Reading an antibody interface on a fungal SCP2 domain

How can an antibody cover a surface that is greasy in one place and charged in the next? This site on a fungal SCP2 domain-containing protein sets helices bearing methionines and a tyrosine beside strands and loops bearing lysines and an arginine. A binder has to shield the first group from water without stranding the polar groups of the second.

The target sequence: MSDVKVPGFQASELIAGLQTAFGKYSDTEKQAEIKKNNGIFELQVTNDKKETATWTIDLKKTGTVYKGKAQPKADVTIILSDATLMELASGKLNGQKAYMTGKLKTRGNMMLATKLDGVLKGAKAKL

The starting antibody Fv: VH: EVQLVESGGGLIQPGGSLRLSCAASGLTLSDYMMSWVRQAPGKGLEWVSVIISSEGFKYADSVKGRFTISRDNSKNTLYLQMNSLRAEDTAVYYCAREESYYFSWGQGTLVTVSS VL: DIQMTQSPSSLSASVGDRVTITCQASQDDDIEPNWYQQKPGKAPKLLIYDADTLQTGVPSRFSGSGSGTDFTFTISSLQPEDIATYYCQQTVALPLTFGQGTRLEIK

Folding the sequences together gives this model.
């Protein structure tokens, strides 16, 4: 497993946990998550110091999480703050509301973006 | 093939109401973000409203409180209820799918608000 | 709201000319705009998405470029059938906002 942590981001521990959770999925469970989501999410996260980190969640082909831009091209790029990502993961904010209120911005498939909170919470349950 | 067909436009007096319909084929409306976009004669495109889900919708400030977006999934039809119509609401109204990098647009239906 | 400011508002050019239209965003929110062509009486047609990617079936004389807040749409050699109004649009945040449009005419 590659190291996905980026210093200065609360999201680092969340993303590392997500990577660990995906590693615990059986092949059947991984394929079910891929079929359910069918998308590559690229997250562009900004911290309170205006620094940016990029992570990719591949729930279309590989069922993996990695640091950096999506390869192949993401189905959705989601631009949000470190704090907003943590709110989505904790359940304090759902993806649809985050989009509707401007707490996240998107390029590409915005309907897929509204599923982000479910992806984060589902993987947390596996830890 | 995706087709979006708007209807319900016409001539109406100021203060009146109209309901626009957008019948969809080749896609299931509830799977997509759907919008109304309008264009006044000789003017540019203006986003009017969007629906994402039964609980997720948003309106342009110019129509807020007067227009209501909705959809009937059993009829695969998007609606725009327009109340308290004003002359400046005169436009061609387009139904549009806003998904990924591609919009599917209907042909438009003309609403004319005039005494 | 993210405003998209398009210029010029109208433009006349000759067949074969290079035509350039610009679009400026009010915020640098990692915008990669769409570009649409609209002919009279027709719905808009998507030509370019993600700032610089040509939609399938669109002639290669059309192109887009730019980053940050400044974006450019170019027709490398204007053809008679390119008479239309052109719009940019940001798609990163609601409301999805359009530029004011550029009416292109042939001299």
């Amino acid at each position: 497993m590659s190291d996905v942590k980026v210093p200065g981001f609360q999201a680092s521990e969340l993303i590392a946990g997500l990577q660990t959770a995906f590693g615990k999925y059986s092949d059947t469970e991984k394929q079910a998550e891929i079929k359910k989501n069918n998308g590559i999410f690229e997250l562009q996260v900004t911290n309170d110091k205006k620094e940016t980190a990029t992570w990719t969640i591949d729930l279309k082909k590989t069922g993996t999480v990695y640091k950096g831009k999506a390869q192949p091209k993401a189905d959705v790029t989601i631009i949000l703050s470190d704090a907003t990502l943590m709110e989505l993961a904790s359940g304090k904010l759902n993806g649809q509301k985050a989009y509707m209120t401007g707490k996240l911005k998107t390029r590409g498939n915005m309907m897929l973006a509204t599923k982000l909170d479910g992806v984060l919470k589902g993987a947390k349950a596996k830890l | 093939e995706v087709q979006l067909v708007e209807s319900g436009g016409g001539l109406i007096q100021p203060g009146g109401s109209l309901r626009l319909s957008c019948a969809a084929s080749g896609l299931t409306l509830s799977d997509y973000m759907m919008s109304w976009v309008r264009q006044a004669p000789g003017k540019g495109l203006e986003w009017v409203s969007v629906i994402i889900s039964s609980e997720g919708f948003k309106y342009a400030d110019s129509v807020k409180g007067r227009f209501t977006i909705s959809r009937d999934n059993s009829k695969n039809t998007l609606y725009l209820q327009m109340n308290s119509l004003r002359a400046e609401d005169t436009a061609v109204y387009y139904c549009a799918r806003e998904e990924s990098y591609y919009f599917s647009w209907g042909q438009g239906t003309l609403v004319t608000v005039s005494s | 709201d993210i405003q998209m400011t398009q210029s010029p508002s109208s433009l006349s050019a000759s067949v074969g000319d290079r035509v350039t239209i610009t679009c400026q965003a009010s915020q640098d929110d990692d915008i990669e705009p769409n570009w649409y062509q609209q002919k009279p009486g027709k719905a808009p047609k998507l030509l370019i998405y993600d700032a610089d990617t040509l939609q399938t079936g669109v002639p290669s004389r059309f192109s887009g470029s730019g980053s940050g807040t400044d974006f450019t749409f170019t027709i490398s050699s204007l053809q008679p059938e390119d008479i239309a109004t052109y719009y940019c649009q940001q798609t990163v945040a609601l409301p999805l906002t359009f530029g004011q449009g550029t009416r292109l005419e042939i001299k």

Numbering runs sequentially along each chain, not by an antibody scheme. Residues marked heavy or light belong to the binder, and all others to the target. Every structure and binding change here is a computed prediction that no measurement has confirmed. Each trial makes one mutation in the baseline, the best design so far.

Q: Does the heavy Lys58 to Arg variant retain less affinity than the baseline?

A: No, it is predicted to retain about the same. In CDR-H2, the lysine only grazes target Met100, while arginine hydrogen-bonds to that residue's backbone. The bond brings no clear benefit, so lysine stays.

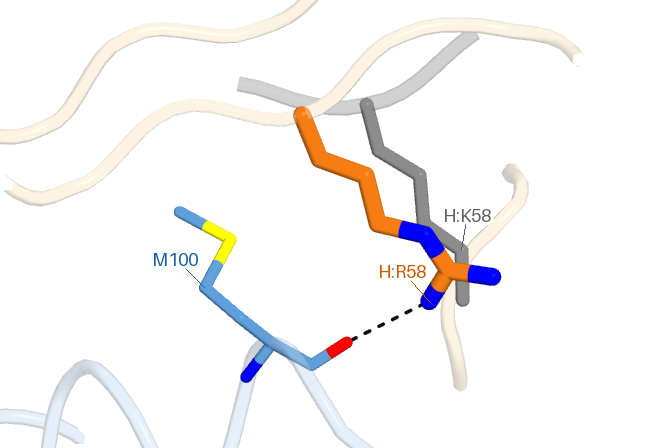
Heavy Lys58 to Arg beside target Met100, with the old side chain gray, the new one orange and the target blue. Each close-up shows one of several predicted models, with close polar atoms joined by dashes; the text goes by what most predictions agree on, which may be fewer bonds.

Q: Does heavy Asp31 to Glu gain or lose affinity?

A: Neither; predicted affinity is essentially unchanged. Both acids merely brush target Met111 from CDR-H1, so the extra length seems to reach nothing useful. The baseline stands.

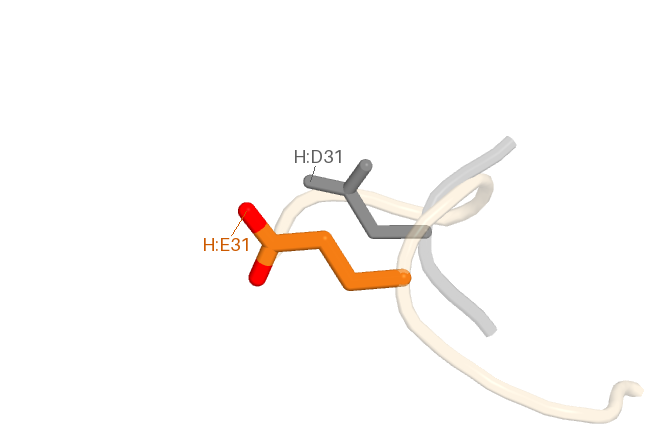
Heavy Asp31 to Glu, with no target residue close enough to draw.

Q: Any binding penalty from heavy Tyr32 to Glu?

A: None to speak of is predicted, and no bonus either. This CDR-H1 ring skims target Met111, and glutamate makes no lasting contact. The ring probably contributes little, and the mutation is set aside.

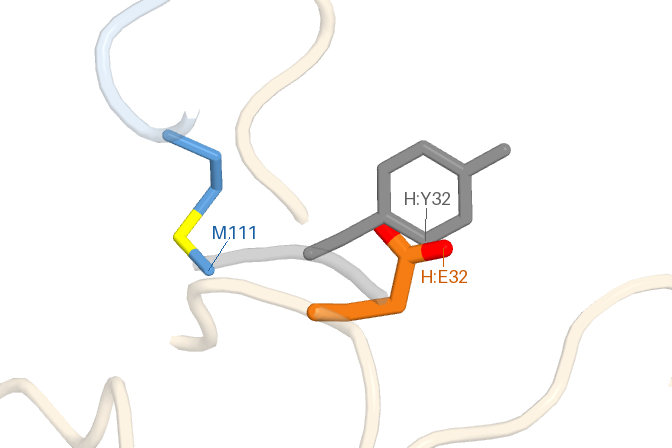
Heavy Tyr32 to Glu near target Met111.

Q: Does heavy Glu99 to Met favour or disfavour binding?

A: In the model it does neither. The CDR-H3 glutamate sits at the fringe of target Asn109 and Met111, and methionine finds no steady partner. A greasy side chain can hardly help without something to pack against. The baseline is unchanged.

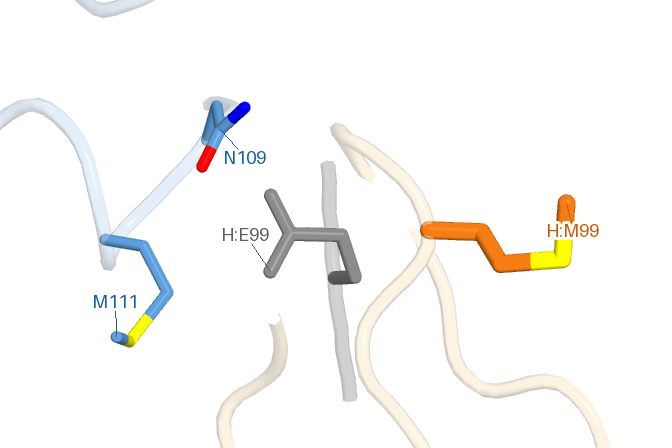
Heavy Glu99 to Met near target Asn109 and Met111.

Q: Does the light Asp30 to Asn variant hold less affinity than the baseline?

A: No, it is predicted to hold more. This CDR-L1 position gives up its salt bridge with target Arg107, keeps its backbone hydrogen bond to that residue and now rests against Ile79. A neutral amide costs less to pull from water than a carboxylate, which may suit a spot beside a hydrophobic side chain. This variant becomes the baseline.

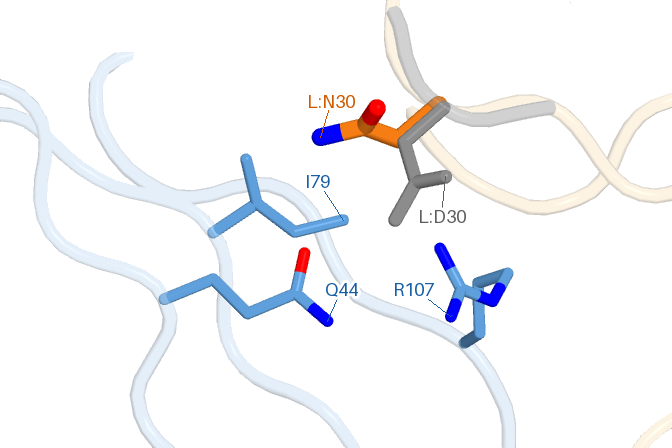
Light Asp30 to Asn with target Gln44, Ile79 and Arg107.

Q: Is affinity gained or lost with heavy Ile52 to Phe?

A: A great deal is lost in the prediction. From CDR-H2, isoleucine nestles among target Tyr99, Met100, Met110 and Met111. Phenylalanine yields no reliable model of the complex, so its contacts cannot be read, though a rigid ring may simply be too big here. Isoleucine stays.

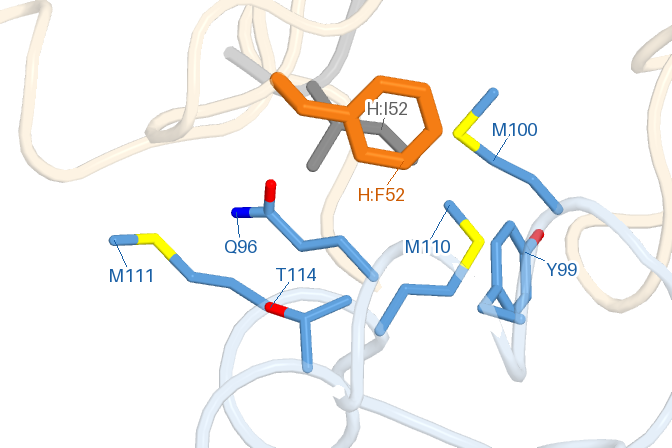
Heavy Ile52 to Phe among target Tyr99, Met100, Met110 and Met111.

Q: Is there a binding penalty for light Glu32 to Arg?

A: None; the prediction is a bonus. The CDR-L1 glutamate lies against target Arg107, although its starting salt bridge is absent from the current baseline. Arginine lies there too, bringing like charges close. These contacts do not explain the gain, so test a charge pairing before trusting intuition. The mutation joins light Asn30 in the baseline.

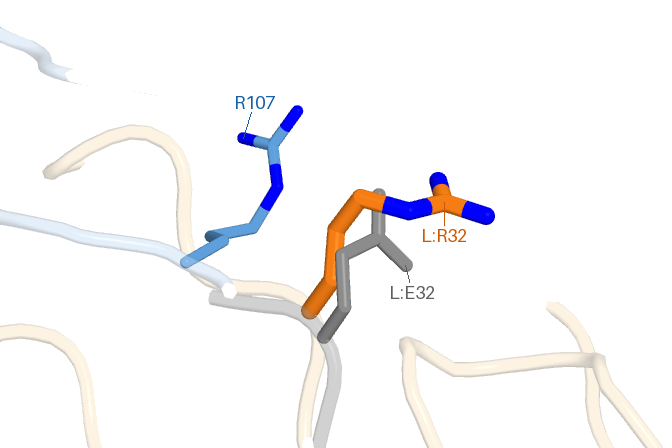
Light Glu32 to Arg beside target Arg107.

Q: How does light Val92 to Ile bear on binding?

A: It is predicted to disfavour binding. In CDR-L3, valine leans on target Lys105 and makes a backbone-to-backbone hydrogen bond with Thr106. Isoleucine keeps these and extends its packing to Ile79, Thr106 and Arg107. More contact need not mean a better fit, and the added bulk may crowd the strand. Valine stays.

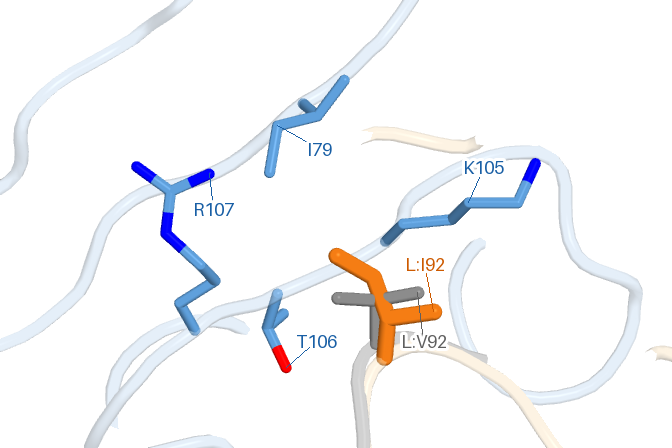
Light Val92 to Ile with target Ile79, Lys105, Thr106 and Arg107.

Q: Does the light Ala93 to Gln variant retain less affinity?

A: No, its computed affinity is about the same. Either side chain rests on target Lys105 from CDR-L3. Elsewhere, light Val92 loses touch with Lys105, and heavy Lys58 drops a hydrogen bond to the Met100 backbone that the baseline now has. The position seems to tolerate a longer residue without reward, and alanine stays.

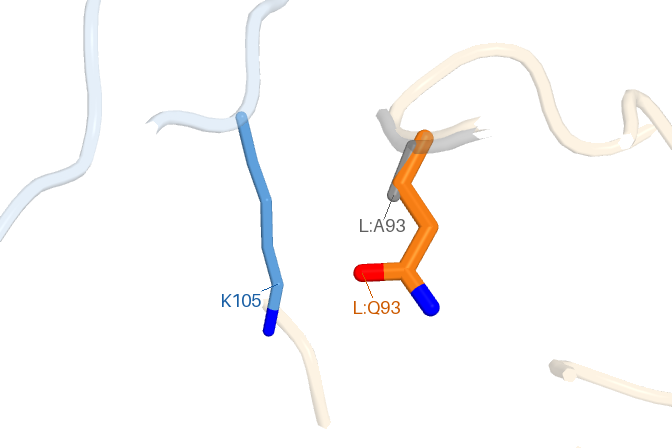
Light Ala93 to Gln beside target Lys105.

Q: Does light Arg32 to Trp gain or lose affinity?

A: It loses predicted affinity by a wide margin. Tryptophan still lies against target Arg107, and light Asp29 gains a salt bridge with Lys105. However, light Asn30 loses its backbone bond to Arg107, heavy Tyr101 leaves Lys73, and light Val92 leaves Lys105. The broad ring apparently unsettles its neighbours, so arginine stays.

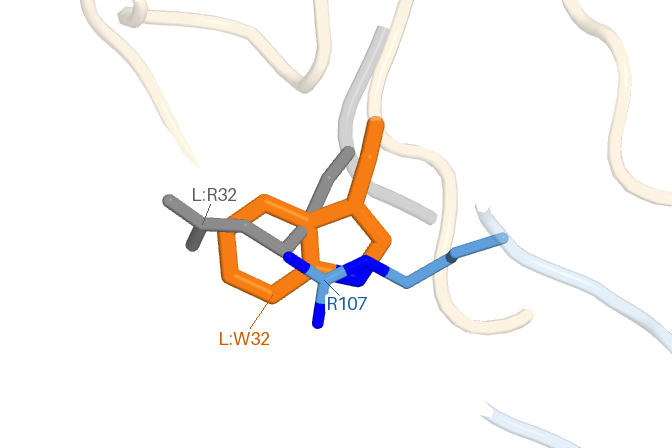
Light Arg32 to Trp beside target Arg107.

Q: Any binding penalty from heavy Ser53 to Arg?

A: Yes, a penalty is predicted. The CDR-H2 serine hydrogen-bonds to target Gln96, whereas arginine only brushes Gln96 and Thr114. The antibody shifts, costing heavy Tyr101 its contacts with Lys73 and Ala74, and light Asn30 its backbone bond to Arg107. Either the lost serine bond or the added bulk could be responsible. The baseline stands.

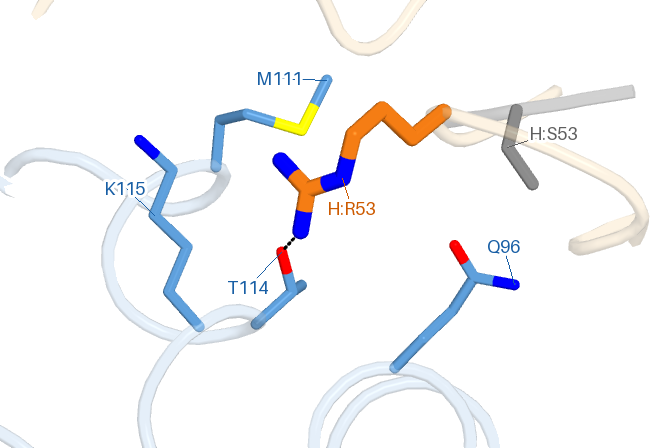
Heavy Ser53 to Arg with target Gln96, Met111, Thr114 and Lys115.

Q: Does heavy Ser53 to Ala favour or disfavour binding?

A: The model says it disfavours binding. Alanine cannot hydrogen-bond to target Gln96 through its side chain, and heavy Tyr101 also loses its bond to the Ala74 backbone. Since a small replacement and a large one both suffer, the hydroxyl itself probably matters. Serine stays.

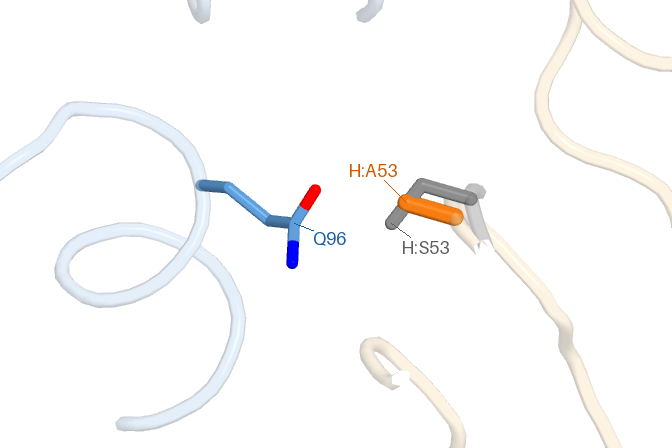
Heavy Ser53 to Ala beside target Gln96.

Q: Does the heavy Met33 to Phe variant hold less affinity than the baseline?

A: Yes, far less is predicted. This CDR-H1 methionine fits against target Tyr99 and Met110. Phenylalanine reaches Met111 as well, but heavy Ile52 loses contact with Tyr99 and Met111. The ring seems to compete with its neighbour for space that a flexible methionine can share. Methionine stays.

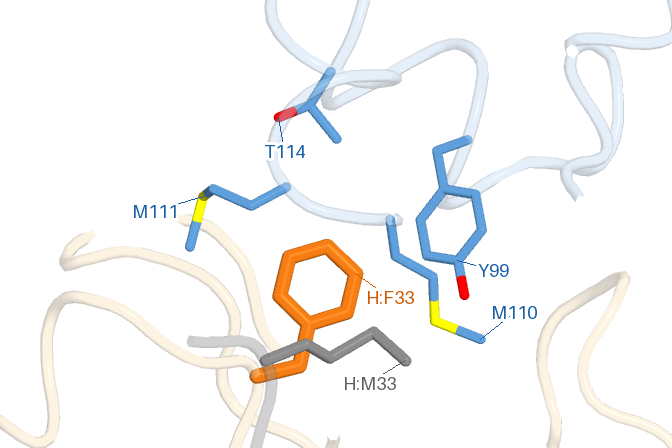
Heavy Met33 to Phe with target Tyr99, Met110 and Met111.

Q: Is affinity gained or lost with heavy Tyr101 to Val?

A: Much is lost, by the prediction. The CDR-H3 tyrosine spans target Lys73, Arg107 and Gly108 and hydrogen-bonds to the Ala74 backbone. Valine reaches only Gly108, and light Asn30 loses its backbone bond to Arg107. Both ring and hydroxyl plausibly contribute, though this trial cannot separate them. Tyrosine stays.

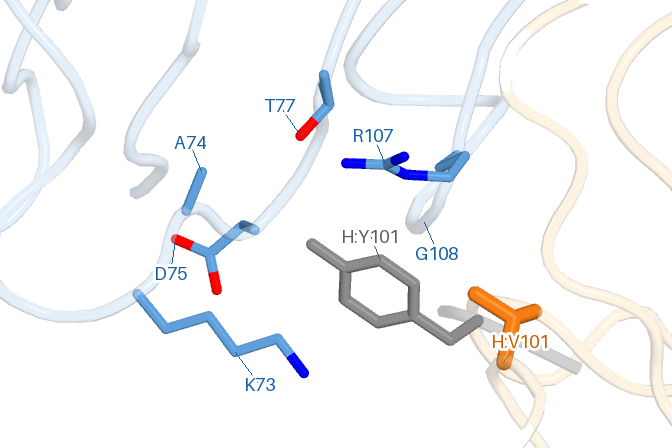
Heavy Tyr101 to Val with target Lys73, Ala74, Arg107 and Gly108.

Q: Does heavy Glu98 to Ile carry a binding penalty?

A: Yes, it carries a computed penalty. Both residues press on target Met110 from CDR-H3, but only glutamate hydrogen-bonds to its backbone. Heavy Tyr101 also lets go of Lys73 and Ala74. New contacts, from heavy Ser100 to Asn109 and light Asp29 to Lys105, apparently fail to compensate. Even a methionine has a polar backbone to satisfy, and glutamate stays.

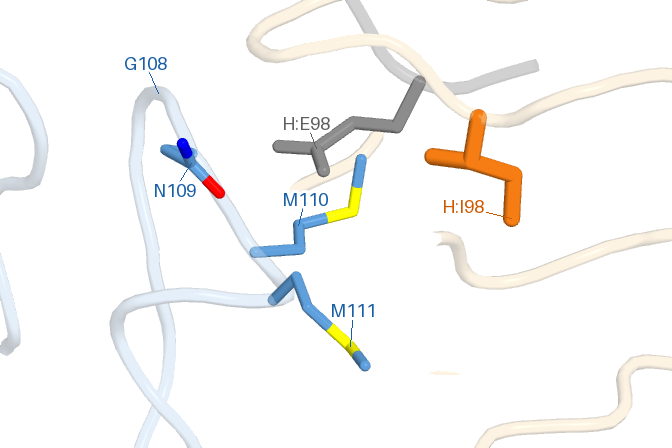
Heavy Glu98 to Ile with target Gly108, Asn109, Met110 and Met111.

Q: Does light Arg32 to Lys favour or disfavour binding?

A: It is predicted to do neither. Lysine, like arginine, lies against target Arg107 despite their shared charge. With glutamate and tryptophan both faring worse, this position appears to prefer a long, flexible, positive side chain, for reasons the contacts leave open. Arginine stays.

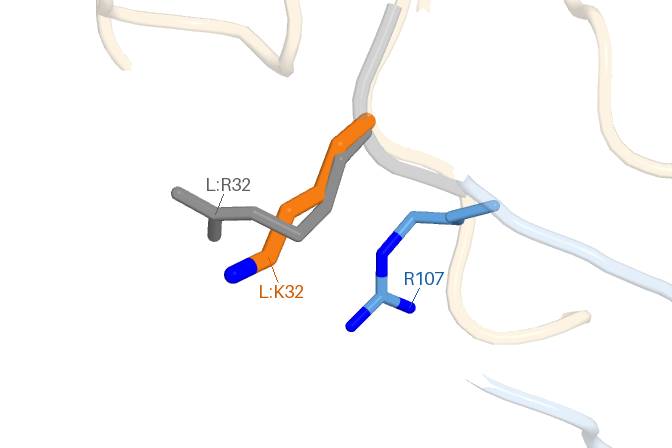
Light Arg32 to Lys beside target Arg107.

The best design carries light Asp30 to Asn and light Glu32 to Arg, and is predicted to bind far better than the start. In its confidently modelled interface, light Asn30 also hydrogen-bonds to target Gln44, and light Asp50 forms salt bridges with Lys73 and Arg107.

The final sequence: VH: EVQLVESGGGLIQPGGSLRLSCAASGLTLSDYMMSWVRQAPGKGLEWVSVIISSEGFKYADSVKGRFTISRDNSKNTLYLQMNSLRAEDTAVYYCAREESYYFSWGQGTLVTVSS VL: DIQMTQSPSSLSASVGDRVTITCQASQDDNIRPNWYQQKPGKAPKLLIYDADTLQTGVPSRFSGSGSGTDFTFTISSLQPEDIATYYCQQTVALPLTFGQGTRLEIK

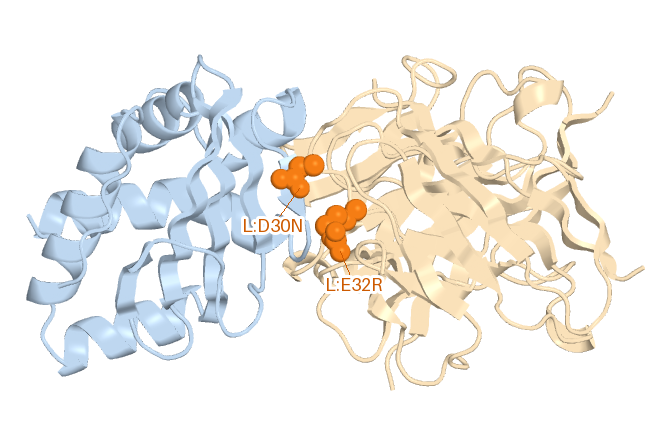
The final complex, with the target pale blue, the binder pale orange and the side chains that differ from the start as orange spheres.

On the target's greasy helices, the predictions favour modestly sized hydrophobic residues, heavy Met33 and Ile52, supported by hydrogen bonds from heavy Ser53 to Gln96 and heavy Glu98 to the Met110 backbone. Around target Arg107, they favour tyrosine at heavy 101, neutral asparagine at light 30, arginine or lysine at light 32 and a compact valine at light 92. The substitutions tried at heavy 31, 32, 58 and 99 and light 93 make little predicted difference. The models argue against forcing large rings into heavy 33, heavy 52 or light 32, stripping away those polar anchors, or assuming that a positive patch is best met with acids at every position.